Fitting a nanobody to a Caulobacteraceae cell wall hydrolase

The site on this cell wall hydrolase from Caulobacteraceae poses a mixed chemical problem. Aromatic and aliphatic side chains lie among polar ones, with stretches of loop backbone running between them. Covering a greasy patch is generally favorable, but covering a polar group strips it of water and leaves it needing a new partner. A binder has to manage both on one surface.

The target sequence: MDDASLLALCAFQEAAGEPDDGVAAIARVVLNRMARRYASDGAIAGTVLAPDQFSWTAFEMVGGRYRRVCHTPAEVAVRADGLLSKAQNFTSQWARVQRIIREVRAGAYVGPEYDRLTDQVVLYLNPRLSQATWANPARHVCDIGRHSFYRA

The starting nanobody: QVQLQESGGGLVQAGGSLRLSCAASGRTFSRTPMGWFRQAPGKEREFVAAVTSRDGDTYYADSVKGRFTISRDNAKNTVFLQMNSLKPEDTAVYYCAGIAMVGGILRIDMPQYWGKGTQVTVSS

Computed backbone of the complex, before any changes:
């Protein structure tokens, strides 16, 4: 899977239901992690597929509960390929996500909420669905859609 | 396979207290954040409280903060929910759950294991 498709898949899995600025923000976090070597080897694949960073890489809803379904890098790679195929079936949303990702990678994306992000932003969560000790006011940068974004 | 078994439910008058217990079997307890969810008749299951495995950090739904206390005993593979100042709106089936931690984030939306539930009824 090429880098553009993998980054688009990550944003699709994390933020397809979010506003355009929210989709762009996920991509920005991945690129910031790469640049800062935060849970990253400096490549898109080594950031998006890094162990335990994005739940969609290894977890699936089975019978009303989430199960870890991938335990090795090879299994994660197979899963990512399968999810790409499924994402492409959502033609309009997939095209929208791909367009936003191209713009972010080119440094061309602009948006009123997105523009509040800095190169230090490497963390985010949905505060209605998750909790983390690093999600505190001193690190908070902005909210976009249902996500809150933080510097390390 | 992980199995969770709740106990300590029952009938109590408003203002009263109950202590729920959740006994876990299997090897995942000491590494798994644990929590409590509840479901009232005709409503969706909702988050109540969670405790992380190693640091013991606790999280509470706003509706129970200050009244409920979650704790864990790793030696006994048991999670507890102390419920004080109970209200009729606390009436529900309470479920113990194992919750995913992903990238240092406690994922309340990602329960991995469920108990069978225990009924708590708070009379007015």
């Amino acid at each position: 899977m090429d880098d553009a498709s993998l980054l688009a898949l990550c944003a699709f899995q994390e933020a397809a239901g979010e506003p355009d600025d929210g989709v762009a923000a996920i991509a920005r976090v991945v690129l910031n992690r790469m640049a800062r070597r935060y849970a990253s080897d400096g490549a898109i694949a080594g950031t998006v597929l890094a162990p335990d960073q994005f739940s969609w890489t290894a977890f699936e809803m089975v019978g009303g509960r989430y199960r870890r379904v991938c335990h090795t890098p090879a299994e994660v790679a197979v899963r990512a390929d399968g999810l790409l195929s499924k994402a492409q079936n959502f033609t309009s949303q997939w095209a929208r996500v791909q367009r936003i990702i191209r713009e972010v990678r080119a440094g061309a994306y602009v948006g009123p909420e997105y523009d509040r992000l800095t190169d230090q932003v490497v963390l985010y969560l949905n505060p209605r669905l998750s909790q983390a000790t690093w999600a505190n006011p001193a690190r908070h940068v902005c909210d976009i859609g249902r996500h809150s974004f933080y510097r390390a | 396979q992980v199995q969770l078994q709740e106990s300590g439910g029952g009938l109590v008058q408003a203002g009263g207290s109950l202590r729920l217990s959740c006994a876990a079997s299997g090897r995942t307890f000491s590494r798994t954040p644990m929590g409590w969810f509840r479901q009232a008749p005709g409503k969706e299951r909702e988050f109540v409280a969670a405790v992380t495995s190693r640091d013991g950090d606790t999280y509470y739904a706003d509706s129970v903060k200050g009244r409920f206390t979650i704790s864990r005993d790793n030696a006994k593979n048991t999670v507890f929910l102390q419920m004080n100042s109970l209200k009729p709106e606390d009436t529900a089936v309470y479920y113990c759950a194992g919750i995913a931690m992903v990238g240092g984030i406690l994922r309340i939306d990602m329960p991995q294991y469920w108990g069978k539930g225990t009924q708590v009824t708070v009379s007015s």

Residues are numbered sequentially along each chain, not by an antibody scheme. The structures and outcomes here are all computed, and no binding measurement backs them.

The starting model relies mostly on the nanobody's CDR3, which meets the target around D52, S55 and F59, at Y66, and along the stretch from L125 to W134. CDR2 adds a contact with the target's Q131. Each variant is built on, and compared with, the best design so far, called the baseline. Substitutions always refer to the nanobody.

Q: What does G103Y do in CDR3?

A: It ranks far worse. In the baseline, G103 forms a backbone hydrogen bond with the backbone of the target's D52. The variant yields no reliable model of the complex, so its contacts are unknown. Glycine allows close approach and unusual backbone angles, and tyrosine may take away either.

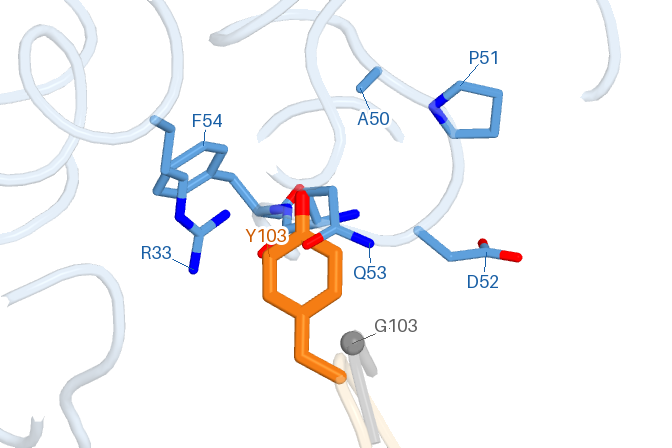
G103Y overlaid on the earlier design's pose near target residues D52, Q53 and F54, with the old side chain gray, the new one orange and the target's residues blue. Only one of the repeated predictions is pictured each time, with dashes for its possible hydrogen bonds; the text counts only contacts that most of the models share.

Q: How does the neighboring V102Q fare?

A: This substitution is expected to reduce affinity sharply. V102 rests against the target's S55 and F59, and with glutamine the binding mode becomes uncertain. A flexible, polar amide is probably a poor replacement for a compact hydrocarbon beside a phenyl ring.

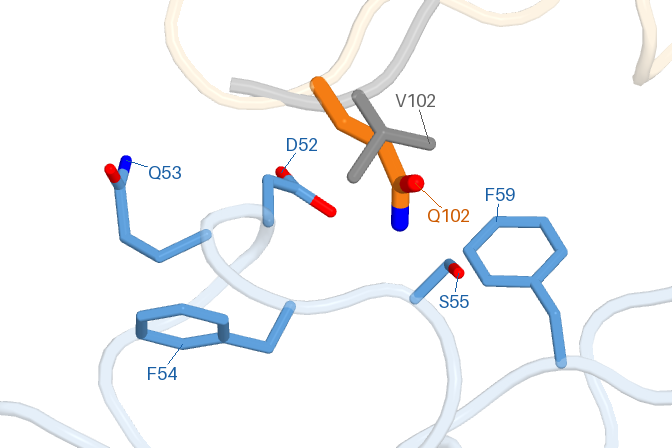
V102Q with target residues D52, F54, S55 and F59.

Q: What about I108E, further along CDR3?

A: The variant ranks far worse. I108 lies against the target's L129 and also hydrogen bonds to it, backbone to backbone. The glutamate version cannot be placed with confidence. A likely reason is the cost of pulling a charge out of water to sit against leucine.

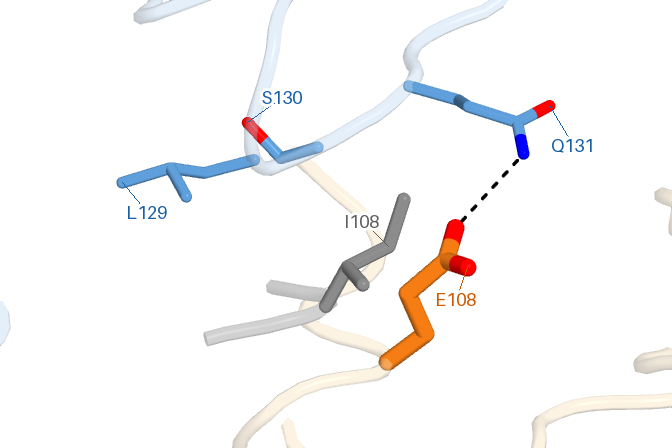
I108E with target residues L129, S130 and Q131.

Q: What happens with Y59K+G103S, spanning CDR2 and CDR3?

A: A large drop in affinity is predicted. The nanobody's Y59 had leaned on the target's Q131, and G103 had bonded to D52, but no dependable pose remains. Losing the ring, adding a charge or giving position 103 even a small side chain could each be responsible.

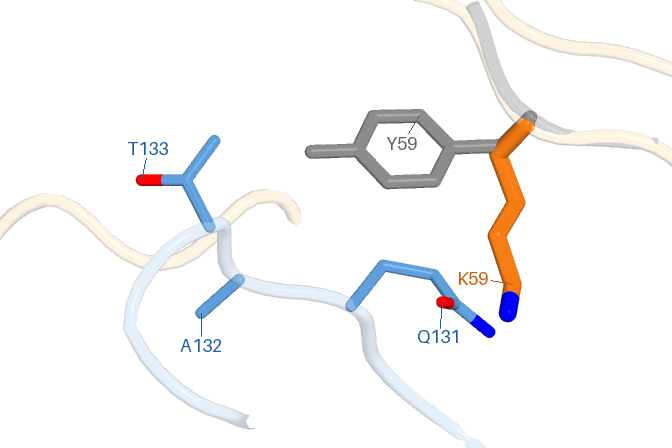
Y59K overlaid on the earlier design's pose, near target residues Q131, A132 and T133.

Q: How does I108F compare with the baseline?

A: It ranks better and becomes the new baseline. F108 keeps the backbone hydrogen bond and the packing with the target's L129, and it also reaches S130 and Q131. The nanobody's I105 gives up its own contact with S130. The broad, nonpolar ring seems to cover this loop more fully than isoleucine does.

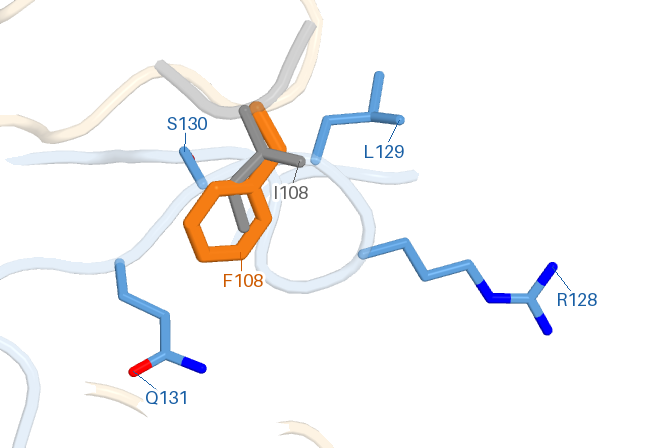
I108F with target residues R128, L129, S130 and Q131.

Q: With F108 in place, what comes of G103Y+M110W?

A: The pair ranks far worse, and the model settles on no trustworthy arrangement. Besides the glycine next to the target's D52, it replaces a flexible methionine that fits against S55, F59 and Y66. A rigid indole might crowd that spot, but G103Y was already damaging alone, so tryptophan cannot be judged separately.

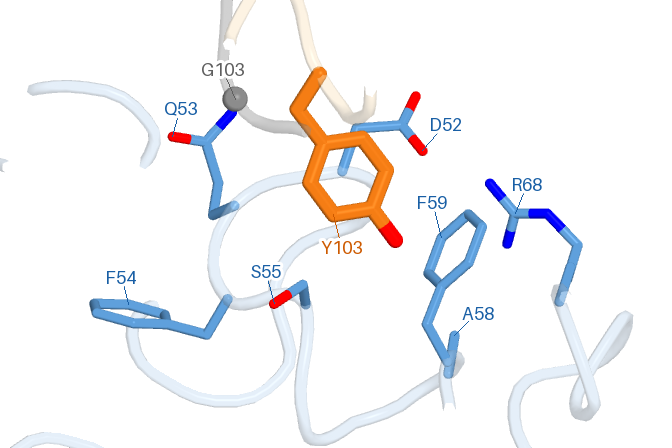
G103Y with target residues D52, Q53, F54 and S55.

Q: What is the effect of R107Y in CDR3?

A: Affinity is expected to fall steeply. R107 hydrogen bonds to the target's S55, while the tyrosine variant has no convincing pose. Tyrosine lacks arginine's charge and flexibility, and it is unclear whether the trouble is a missing bond or an awkward ring.

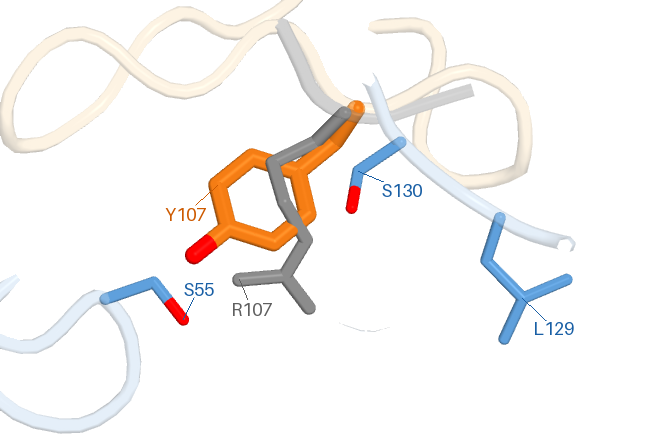
R107Y with target residues S55, L129 and S130.

Q: How does G103H perform?

A: It ranks far worse. The glycine's backbone bond to the target's D52 gives way to an unresolved binding mode. Histidine is smaller than tyrosine and can be a partner for aspartate, yet it fares as poorly, which suggests that having a side chain here is itself the problem.

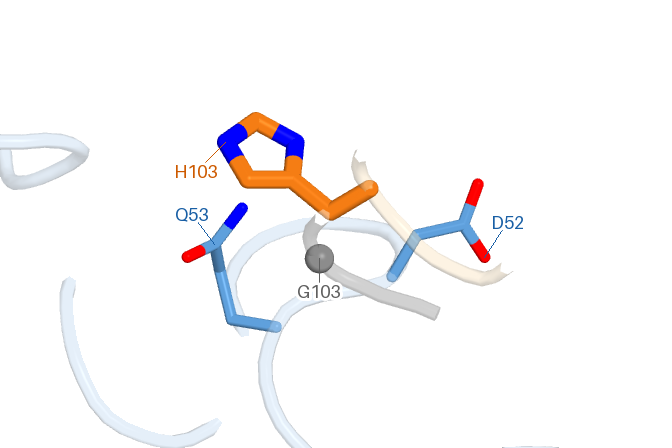
G103H with target residues D52 and Q53.

Q: Where does Y59L+V102I land?

A: It ranks about level with the baseline and is not carried forward. L59 touches the target's A132 and T133 as well as Q131, and I102 adds D52 to the S55 and F59 contacts of valine. Meanwhile the nanobody's P111 loses its backbone hydrogen bond to the target's Y66. These nonpolar replacements appear tolerable together, with the added packing perhaps offset by the lost bond.

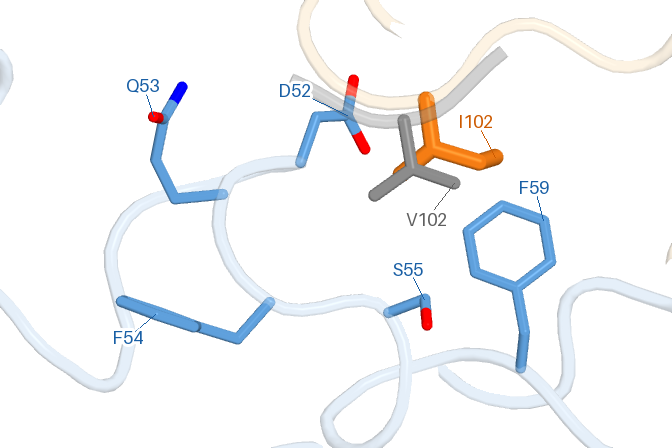
V102I with target residues D52, S55 and F59.

Q: What does Y59T+F108H do?

A: This combination is expected to weaken binding greatly, and its placement is unreliable. Both of the original rings lie against the target's Q131, with F108 also covering L129 and S130. Threonine is shorter than tyrosine and histidine is more polar than phenylalanine, so either could erode that packing.

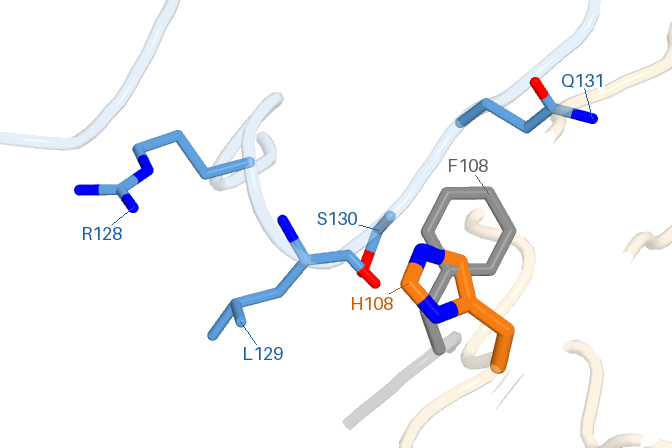
F108H with target residues R128, L129, S130 and Q131.

Q: And G104P+D109N, both in CDR3?

A: The variant ranks far worse, with no credible pose to inspect. G104 only grazes the target's Q131, A132 and W134, whereas D109 packs against L129 and shares a backbone hydrogen bond with it. Proline could distort the loop beside G103, though the loss of the charge at 109 may also matter.

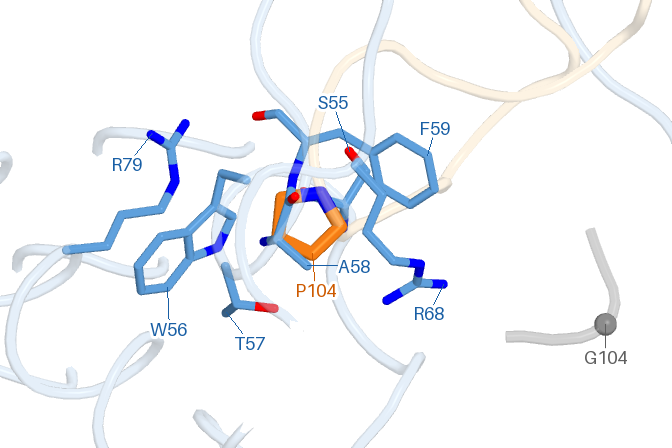
G104P overlaid on the earlier design's pose, with target residues S55, W56, T57, A58 and F59.

Q: What follows from L106F in CDR3?

A: It ranks worse. Leucine and phenylalanine both make the same backbone hydrogen bond with the target's Q131, and the ring gains no packing. The contacts do not explain the decline.

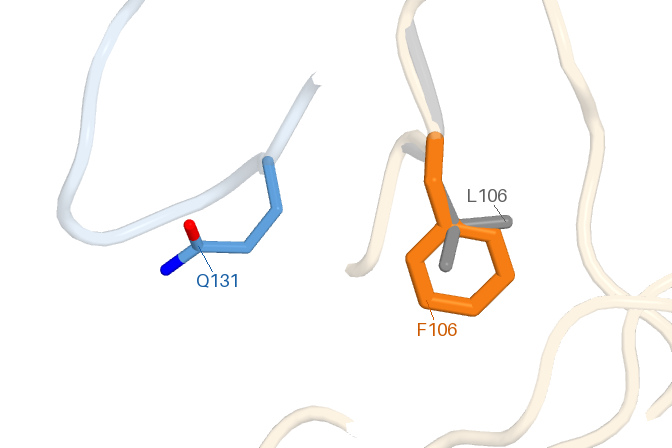
L106F with target residue Q131.

Q: How does D57I in CDR2 turn out?

A: It is expected to enhance affinity, and it joins F108 in the baseline. Position 57 only brushes the target's T133, both before and after, so no new contact accounts for the gain. Removing a charge at the rim of the interface may make that edge easier to bury.

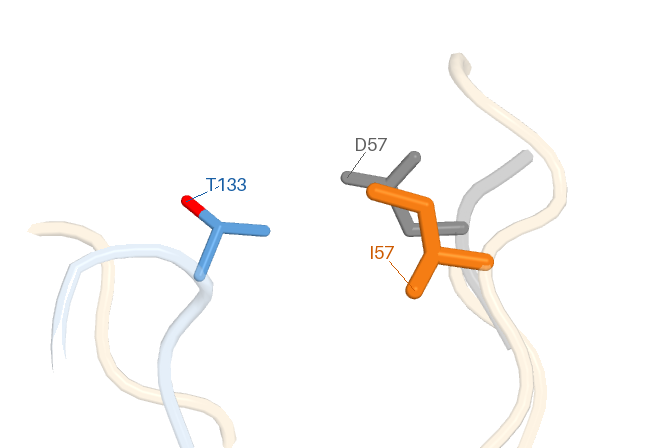
D57I with target residue T133.

Q: What about I105V+P111I, both in CDR3?

A: The pair ranks better, and both substitutions are carried forward. V105 still sits against the target's L125 and W134, and I111 keeps the backbone bond to Y66. The changes show up elsewhere: the nanobody's Y59 gains packing on T133, and the backbone of framework residue Y60 hydrogen bonds to Q131. R107 loses its bond to S55, and D109 its backbone bond to L129, so neither bond seems essential. The nanobody may have settled slightly differently, though this variant alone cannot say which substitution helps.

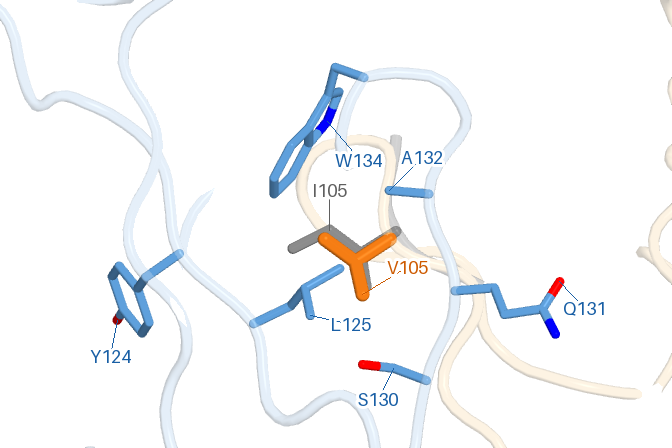
I105V with target residues L125, S130, Q131 and W134.

Q: On this baseline, what does F108V do?

A: A large loss of affinity is predicted. V108 holds on to the target's L129 through both backbone and side chain, but no longer reaches S130 or Q131, and the nanobody's Y60 loses its bond to Q131. New packing of I57 on T133 and V105 on S130 does not compensate. Nonpolar character alone appears insufficient at 108, where size matters too.

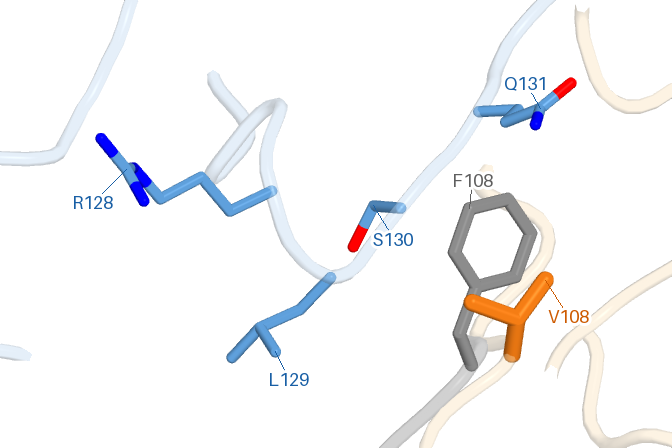
F108V with target residues R128, L129, S130 and Q131.

Q: What happens when I111P restores the original proline?

A: The variant ranks worse, so I111 stays. The backbone bond to the target's Y66 persists, and the nanobody's W114 gains a hydrogen bond to the backbone of G64. However, the nanobody's Y59 parts from T133, Y60 from Q131, and A100 from the target's F59. Because V105 is unchanged, this isolates a benefit of I111, perhaps through how it shapes CDR3 and seats the rest of the binder.

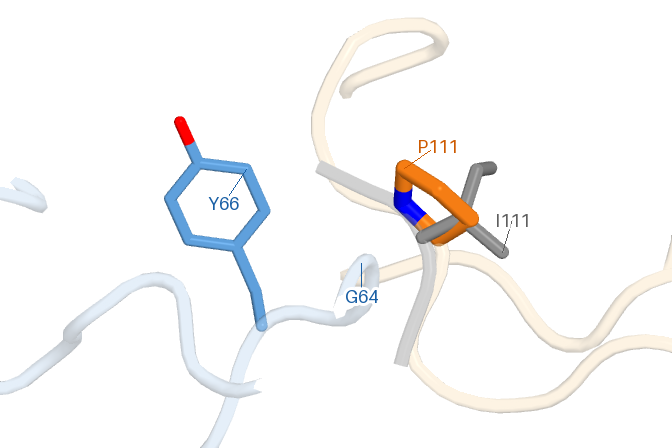
I111P with target residues G64 and Y66.

The best design overall is D57I+I105V+I108F+P111I. It ranks far better than the start, and its interface is predicted with confidence.

The final sequence: QVQLQESGGGLVQAGGSLRLSCAASGRTFSRTPMGWFRQAPGKEREFVAAVTSRDGITYYADSVKGRFTISRDNAKNTVFLQMNSLKPEDTAVYYCAGIAMVGGVLRFDMIQYWGKGTQVTVSS

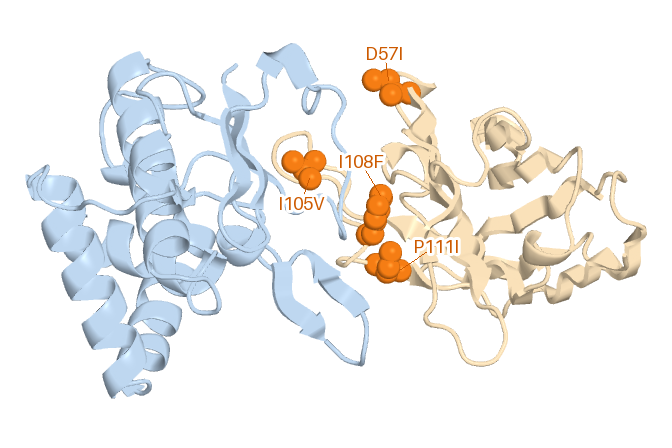
The whole final complex, with the target pale blue, the binder pale orange and the side chains that differ from the start as orange spheres.

For this target, the predictions favor a CDR3 that pairs its backbone with the target's and surrounds those bonds with well-sized nonpolar side chains. The nanobody's G103, L106, F108 and I111 bond to the target's D52, Q131, L129 and Y66, respectively. Position 108 does best with a broad hydrophobic ring spanning L129 to Q131, and position 103 with glycine. A branched aliphatic residue suits 102, beside the target's F54, S55 and F59. V105 covers L125 and W134, while M110 covers S55, F59 and Y66.

Around that core, the models prefer isoleucine to aspartate at 57 and to proline at 111, leucine to phenylalanine at 106, and arginine to tyrosine at 107. The nanobody's Y59 and Y60 support the interface at the target's Q131. The predictions argue against replacing G103, putting glutamine at 102, and using a charged or small side chain at 108. Extra contacts alone are a poor guide, since some variants gain them without ranking any better.